The target is a TonB C-terminal domain-containing protein from Psychrobacter.

Target sequence: MTKKLLPLALLFAFMTGCQSLPQREPVIVPPKVMRSVDFTIPSRVSRRVSRGESLDLVLKLYVNKNGTVDKVSIQKSSGNRHLDRNAIIQARKMIFHAATKDSKFIESTVMLPIVYKMLRDDMPH

Starting binder sequence: GEIEAFIAFVIYIRGSDDDDEGPRVEVQLYPNLSPKNYESVLEFARRKADELYREKLEELENQ

In silico complex, binder last:
Amino acid sequence: MTKKLLPLALLFAFMTGCQSLPQREPVIVPPKVMRSVDFTIPSRVSRRVSRGESLDLVLKLYVNKNGTVDKVSIQKSSGNRHLDRNAIIQARKMIFHAATKDSKFIESTVMLPIVYKMLRDDMPH
Amino acid sequence: GEIEAFIAFVIYIRGSDDDDEGPRVEVQLYPNLSPKNYESVLEFARRKADELYREKLEELENQ
Repeated sequence: MTKKLLPLALLFAFMTGCQSLPQREPVIVPPKVMRSVDFTIPSRVSRRVSRGESLDLVLKLYVNKNGTVDKVSIQKSSGNRHLDRNAIIQARKMIFHAATKDSKFIESTVMLPIVYKMLRDDMPH
Repeated sequence: GEIEAFIAFVIYIRGSDDDDEGPRVEVQLYPNLSPKNYESVLEFARRKADELYREKLEELENQ
């Protein structure tokens, strides 16, 4: 009488865990603004901008592990060098809570779009 | 490596003819934005600036 031998090898189908272990990204907490600045617009620039008109630029801030700004570069100019320079000067005064990687402070960069929208309420009509 | 994070600021400049000299500035912070590309962040900032501008206009008119 032939005994039915089930091939138990099929029970070895334990996988080595999830075979597609995700390439786990470390836990990144981006920097957060701790102290903002006013980003004032120079009067020689504001006098040339109509109500409701906007100017914009994009800065790139290099934020160190202590949350201060080491360097600022222009990613997109506003088209006005006085506005750009003033924005850079102000952005260097910002203070951040530095980024963390797995709870350790790290250097990071911040892309900072700035939009100046002219709101004037001194024109009655 | 370096880590990039996008933070959008929206700056309003308000003129006052009362006691203050020069424009006033309002700053809005939009932290934790996706770092895909800066053009989409800038477009978002422009839309928010327009929204806030309209809100401020309505506030001034409803005084």

Every structure and every change in binding described here is a computed prediction, not a measurement.

How do the binder mutations V10F+D50S+L60W affect the favourability of binding? It is predicted to go down, so the starting design remains the current lead. Beforehand, V10 grazes target V115, D50 forms a salt bridge with target K117, and L60 rests against target D121. The mutant cannot be placed reliably on the target. Losing the salt bridge may contribute, but so may either added ring.

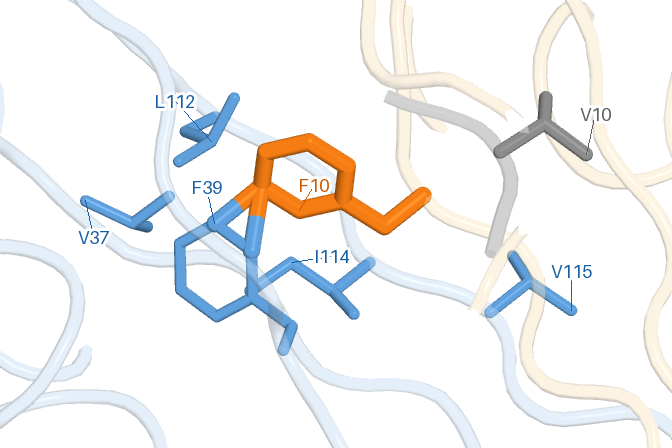
V10F, with the old side chain gray, the new one orange, and target V37, F39, L112, I114 and V115 blue. In every panel, a dashed line is a polar contact in that particular model; the text counts only contacts that most of the models share.

True or false: E4N strengthens binding to the target? False; predicted binding is essentially unchanged. On the binder's first strand, E4 only brushes the target, whereas N4 meets target P30 and forms a backbone hydrogen bond with target M111. The binder shifts and its A5 and F6 lose contacts, so gains and losses may cancel.

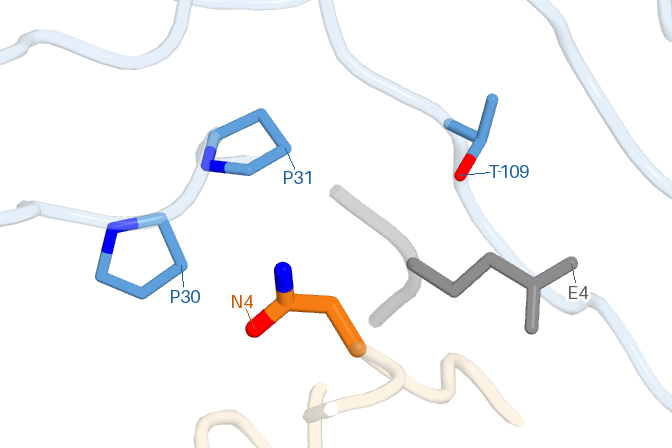
E4N near target P30, P31 and T109, with the old binder laid onto the new pose.

Is E4S positive, negative or null for affinity? Null, the prediction suggests, and E4 stays. Serine adds a hydrogen bond to target T109, but such a bond may be worth little if it merely replaces one with water.

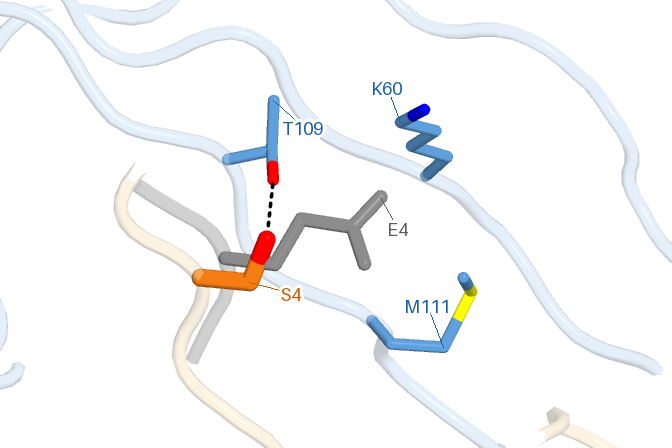
E4S beside target K60, T109 and M111.

What does S16M+L29F+Y38W do to the favourability of binding? It goes up greatly in the model, and this design becomes the current lead. On the binder's helix, W38 keeps tyrosine's contacts with target V58 and Q75 and adds target K76 and M111. On the third strand, L29 hardly reached target V33, while F29 nestles among target P30, P31, F96 and V110. In a loop, M16 just grazes target L119.

The larger rings plausibly bury more surface, though no mutation can be credited alone. The binder's strand pairing also slips by one residue, with E4 taking over I3's backbone bond to target T109.

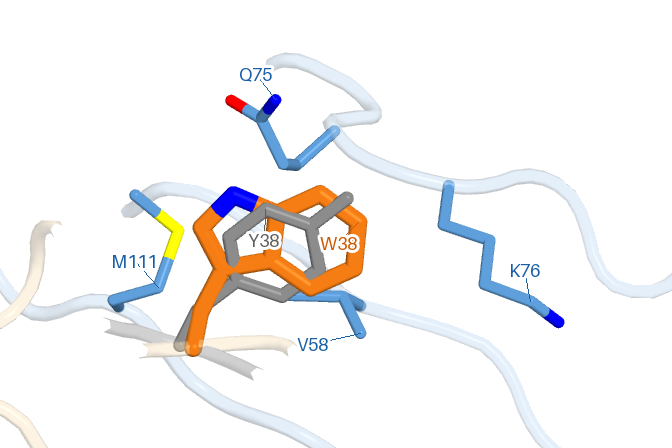
Y38W against target V58, Q75, K76 and M111.

Is it true that R14F+F29L strengthens binding? No; modelled binding is about the same, and neither mutation is kept. On the second strand, F14 retains arginine's backbone bonds and its contacts with target I41 and M118, and spreads onto target S46, V49, Y116 and K117. L29 keeps only target P30 from phenylalanine's patch. One site's gain may offset the other's loss.

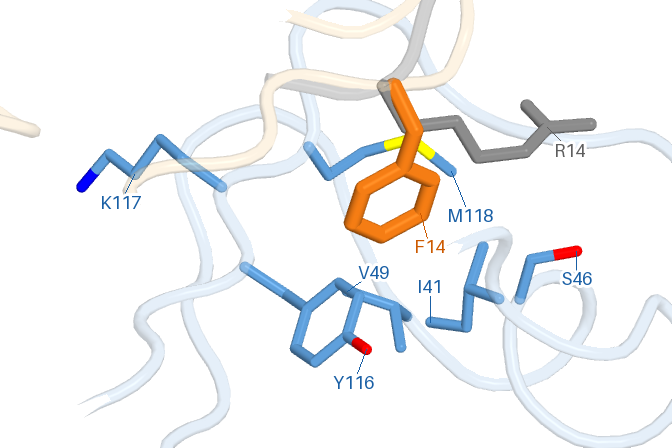
R14F among target I41, S46, V49, Y116, K117 and M118.

How would you rate R24M+V41I for affinity: positive, negative or null? Strongly negative, by prediction. Binder position 24 has no lasting target contact before or after, while I41 presses on target P113, which valine only skimmed. Elsewhere, binder R14 and V27 lose contacts. Extra bulk on the helix could disturb the fit, but an indirect effect of R24M is also possible.

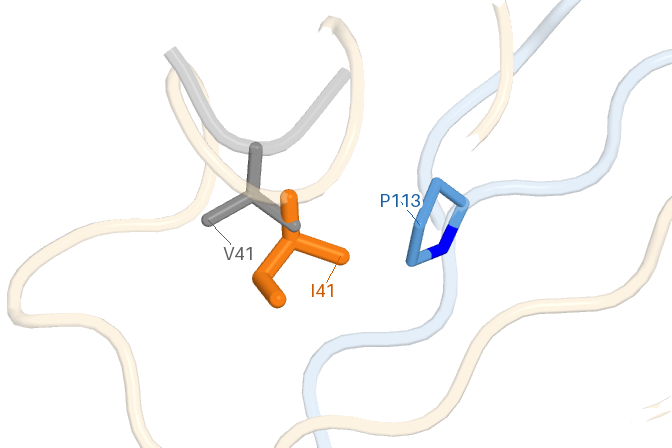
V41I next to target P113.

How is the favourability of binding affected by F6Y? It is computed to go down. In the current lead, F6 sits among target I28, P30, P31, A99 and S108, its backbone bonded to target T109 and M111. Y6 manages only a light touch on target M111. The added hydroxyl probably suits this largely nonpolar pocket poorly.

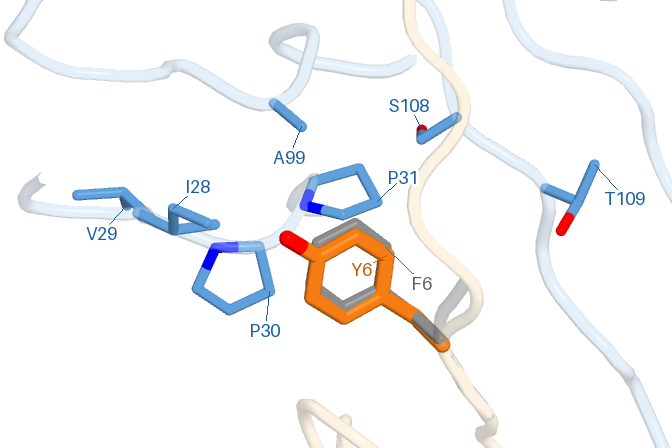
F6Y with target I28, P30, P31, A99, S108 and T109.

True or false: I3V+F9G+W38Y tightens binding? False; binding is predicted to get much weaker. V3 keeps target S108 but loses target E107, G9 has no side chain to lay on target P113, and Y38 loses tryptophan's whole patch as the binder shifts. A flexible glycine in the strand and a smaller ring on the helix are both plausible causes.

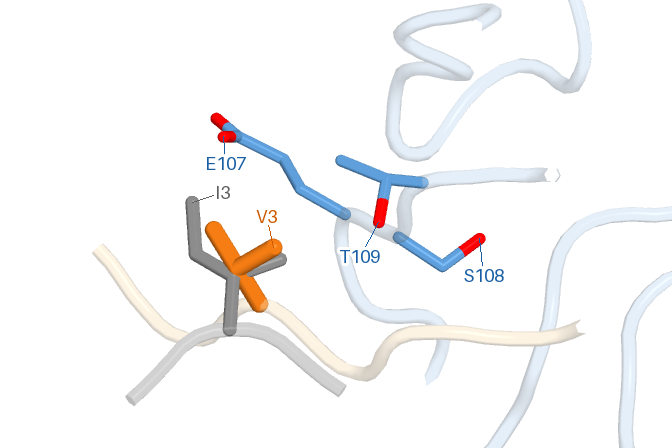
I3V beside target E107, S108 and T109.

Would you call I13K+R14M+L57Y positive, negative or null for affinity? Very negative in the model, which finds no dependable bound arrangement. Previously, I13 lay lightly against target K117 and L119, R14 contacted target I41 and M118, and L57 leaned on target L119. A new lysine near target K117 might be repelled, but the mutations cannot be separated.

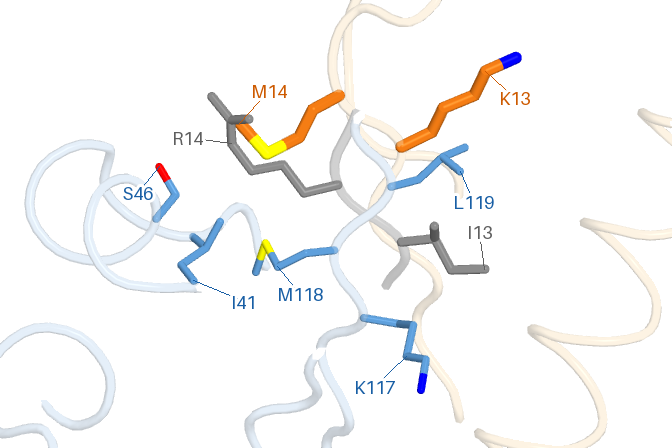
R14M and I13K laid onto the earlier pose, near target I41, S46, K117, M118 and L119.

What happens to the favourability of binding with L42N? It is predicted to fall steeply, leaving no trustworthy complex. From the binder's helix, L42 fits against target D56, K76 and P113. Asparagine is similar in size but polar, so this spot appears to need a nonpolar side chain to cover the proline ring and the carbon portions of its charged neighbours.

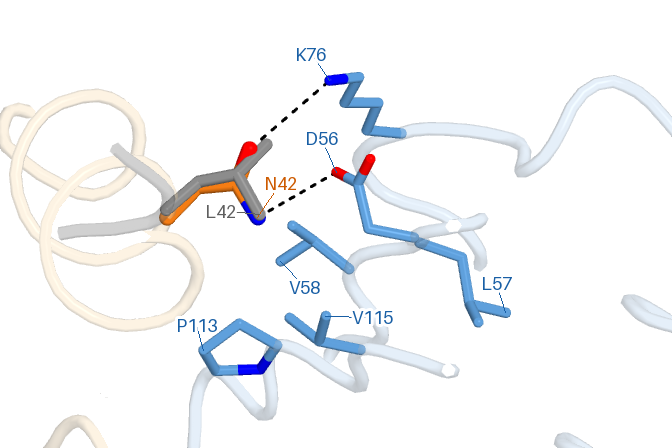
L42N among target D56, V58, K76, P113 and V115.

Is it true that Y12I+A45E improves binding? No; computed binding is far weaker, and the binder's placement becomes uncertain. Y12 had lain against target F39, T40 and Y116, while the helix's small A45 just reached target V115. Glutamate may force bulk and charge into a tight, nonpolar space, although the lost ring could matter too.

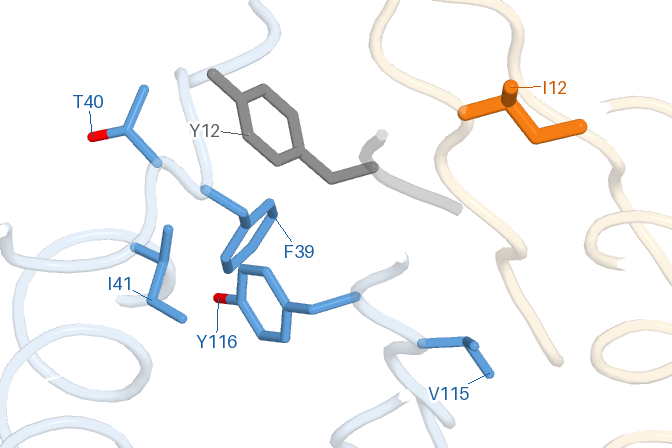
Y12I laid onto the earlier pose, near target F39, T40, I41, V115 and Y116.

Positive, negative or null: what is I3V+Y12I for affinity? Positive, according to the prediction, and this design becomes the current lead. V3 now contacts target I28 and I106 as well as S108, and takes the backbone bond to target T109 back from binder E4. I12 lies against target K117 and L119, away from tyrosine's former site.

The strands have returned to their starting alignment, which these strand-friendly, branched residues may favour together. Both mutations appeared earlier in losing designs, so a poor combination need not condemn each member.

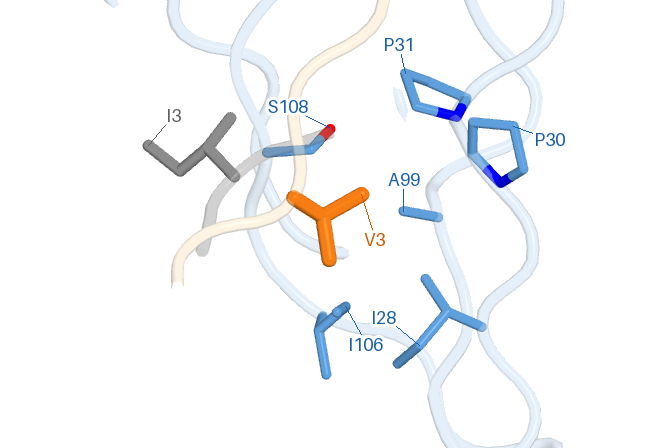
I3V near target I28, P30, I106 and S108, with the old binder laid onto the new pose.

How does the favourability of binding respond to L42V+R46P? It drops sharply in the model, and no reliable complex emerges. L42 had contacted target D56, V58, K76 and P113, and R46 formed a salt bridge with target D56, despite the like charge of target K76 nearby. Valine has less reach, while proline removes the charge and probably distorts the helix.

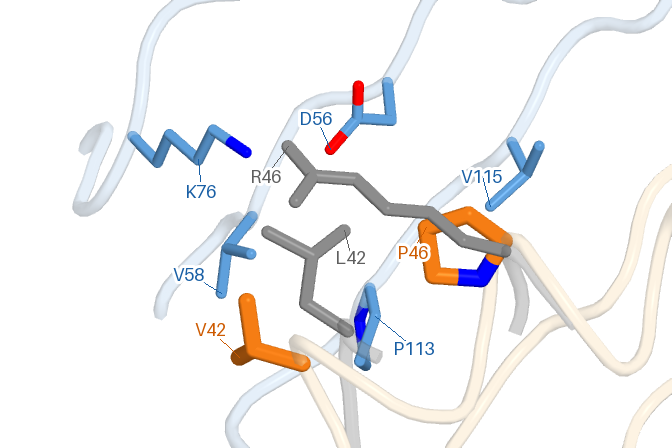
L42V and R46P with target D56, V58, K76, P113 and V115.

True or false: W38R strengthens binding? False; predicted binding gets far weaker. Arginine holds none of tryptophan's contacts with target V58, Q75, K76 and M111. The binder shifts, and its second strand loses backbone bonds to target R120. This patch seems to prefer a broad ring to a flexible positive side chain, particularly beside a lysine.

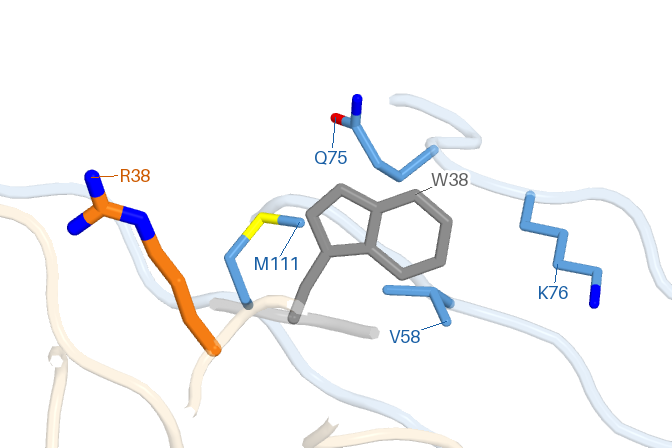
W38R with target V58, Q75, K76 and M111.

How does V3Q+V27Y+L60Y rate for affinity: positive, negative or null? Negative, as modelled. Y27 gains contacts with target V33, S36 and M94 where valine had none. However, Q3 gives up target I28, I106, S108 and the bond to T109, and Y60 loses leucine's hold on target L119 and D121. The first strand slips again, and the new contacts apparently cannot repay the losses.

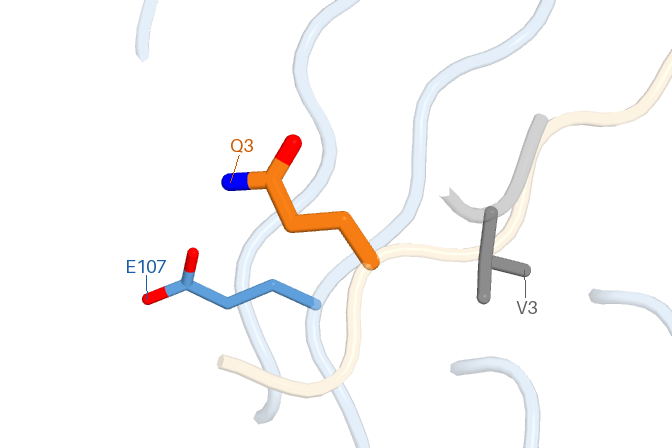
V3Q near target E107, with the old binder laid onto the new pose.

What effect does E4D+I12T+A45G have on the favourability of binding? It is expected to go down a long way. The shorter D4 loses target M111, T12 loses target K117 and L119, and G45 only skims target V115. Backbone bonds from binder I13 and R14 to target R120 also vanish. Thinner side-chain contact and a helix loosened by glycine could both contribute.

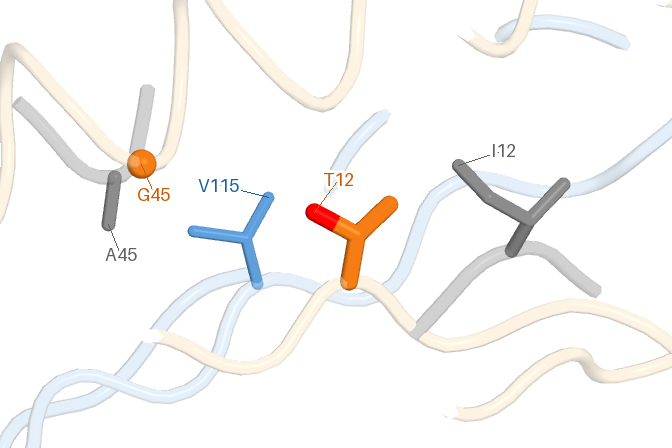
I12T and A45G near target V115, with the old binder laid onto the new pose.

Is it true that F9W+L57K makes binding stronger? No; it is predicted to be much weaker. F9 fits among target F39, M94, L112 and I114, with backbone bonds to target P113 and V115, whereas W9 merely brushes target L112 and P113. K57 loses leucine's faint contacts with target R51 and L119. Tryptophan may be too large for the pocket, though lysine could share the blame.

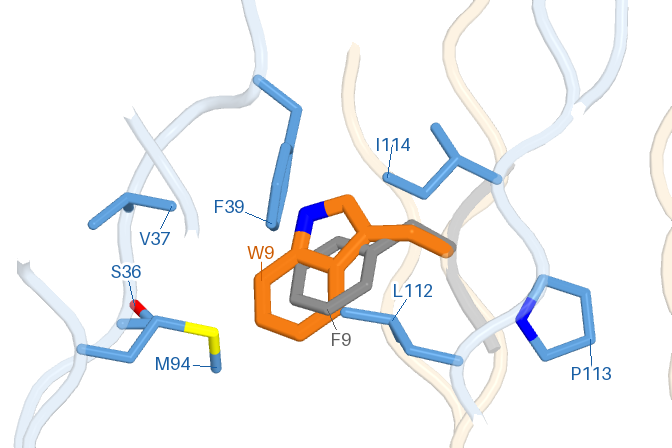
F9W with target F39, M94, L112, P113 and I114.

Would you rate V41A positive, negative or null for affinity? Positive, the model indicates, and this design becomes the current lead. Alanine still touches target P113, binder A45 now settles against that proline too, and binder I7 gains target V33. A smaller side chain may let the helix sit closer, which also fits the poor result of the design containing V41I.

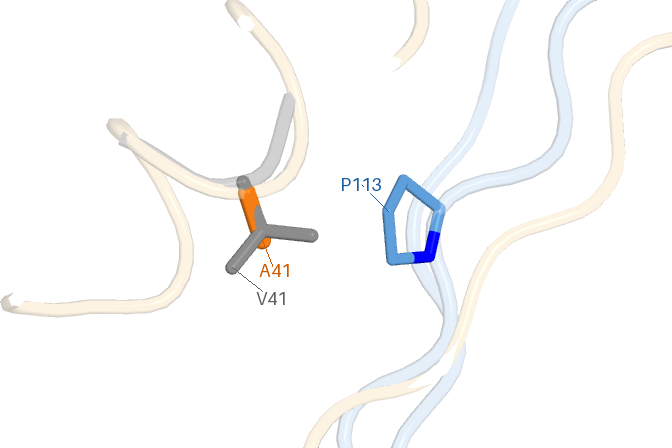
V41A against target P113.

The best design overall carries I3V+Y12I+S16M+L29F+Y38W+V41A. Its interface is modelled with confidence, and it is predicted to bind far better than the starting design.

Final sequence: GEVEAFIAFVIIIRGMDDDDEGPRVEVQFYPNLSPKNWESALEFARRKADELYREKLEELENQ

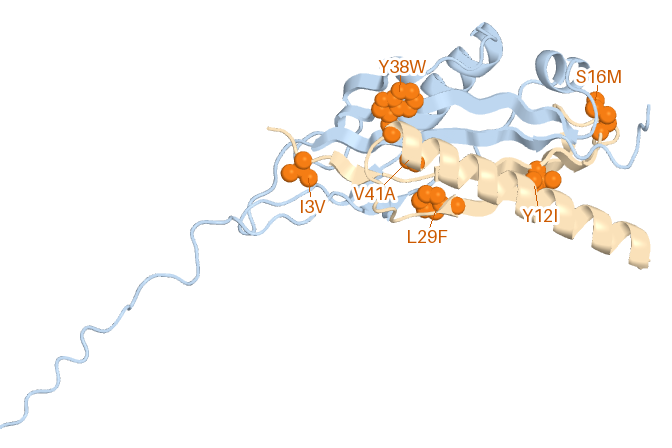
The whole final complex, with the target pale blue, the binder pale orange, and side chains that differ from the start as orange spheres.

What, then, does this target want from a binder? The predictions favour extended backbone pairing along target T109 to D121, supported by nonpolar side chains. Binder V3 covers target I28 and I106, binder I7 meets target V110 and L112, and binder F9 fills the pocket by target F39 and M94. Binder I11, I12 and I13 continue the run along target Y116 to L119.

On the binder's helix, the best-isolated preferences are a broad aromatic at 38, a nonpolar leucine at 42 and a small residue at 41, facing target P113. Binder R46 and D50 pair with target D56 and K117, and binder R14 and R24 both pair with target D121, though none of these salt bridges is tested alone.

The predictions argue against arginine at binder position 38, asparagine at 42 and, where it faces the nonpolar pocket, tyrosine at 6. Less certainly, since these come from combined mutations, they discourage glycine or tryptophan at 9, polar residues at 3 and 12, extra bulk at 41, glutamate or glycine at 45, and proline within the helix.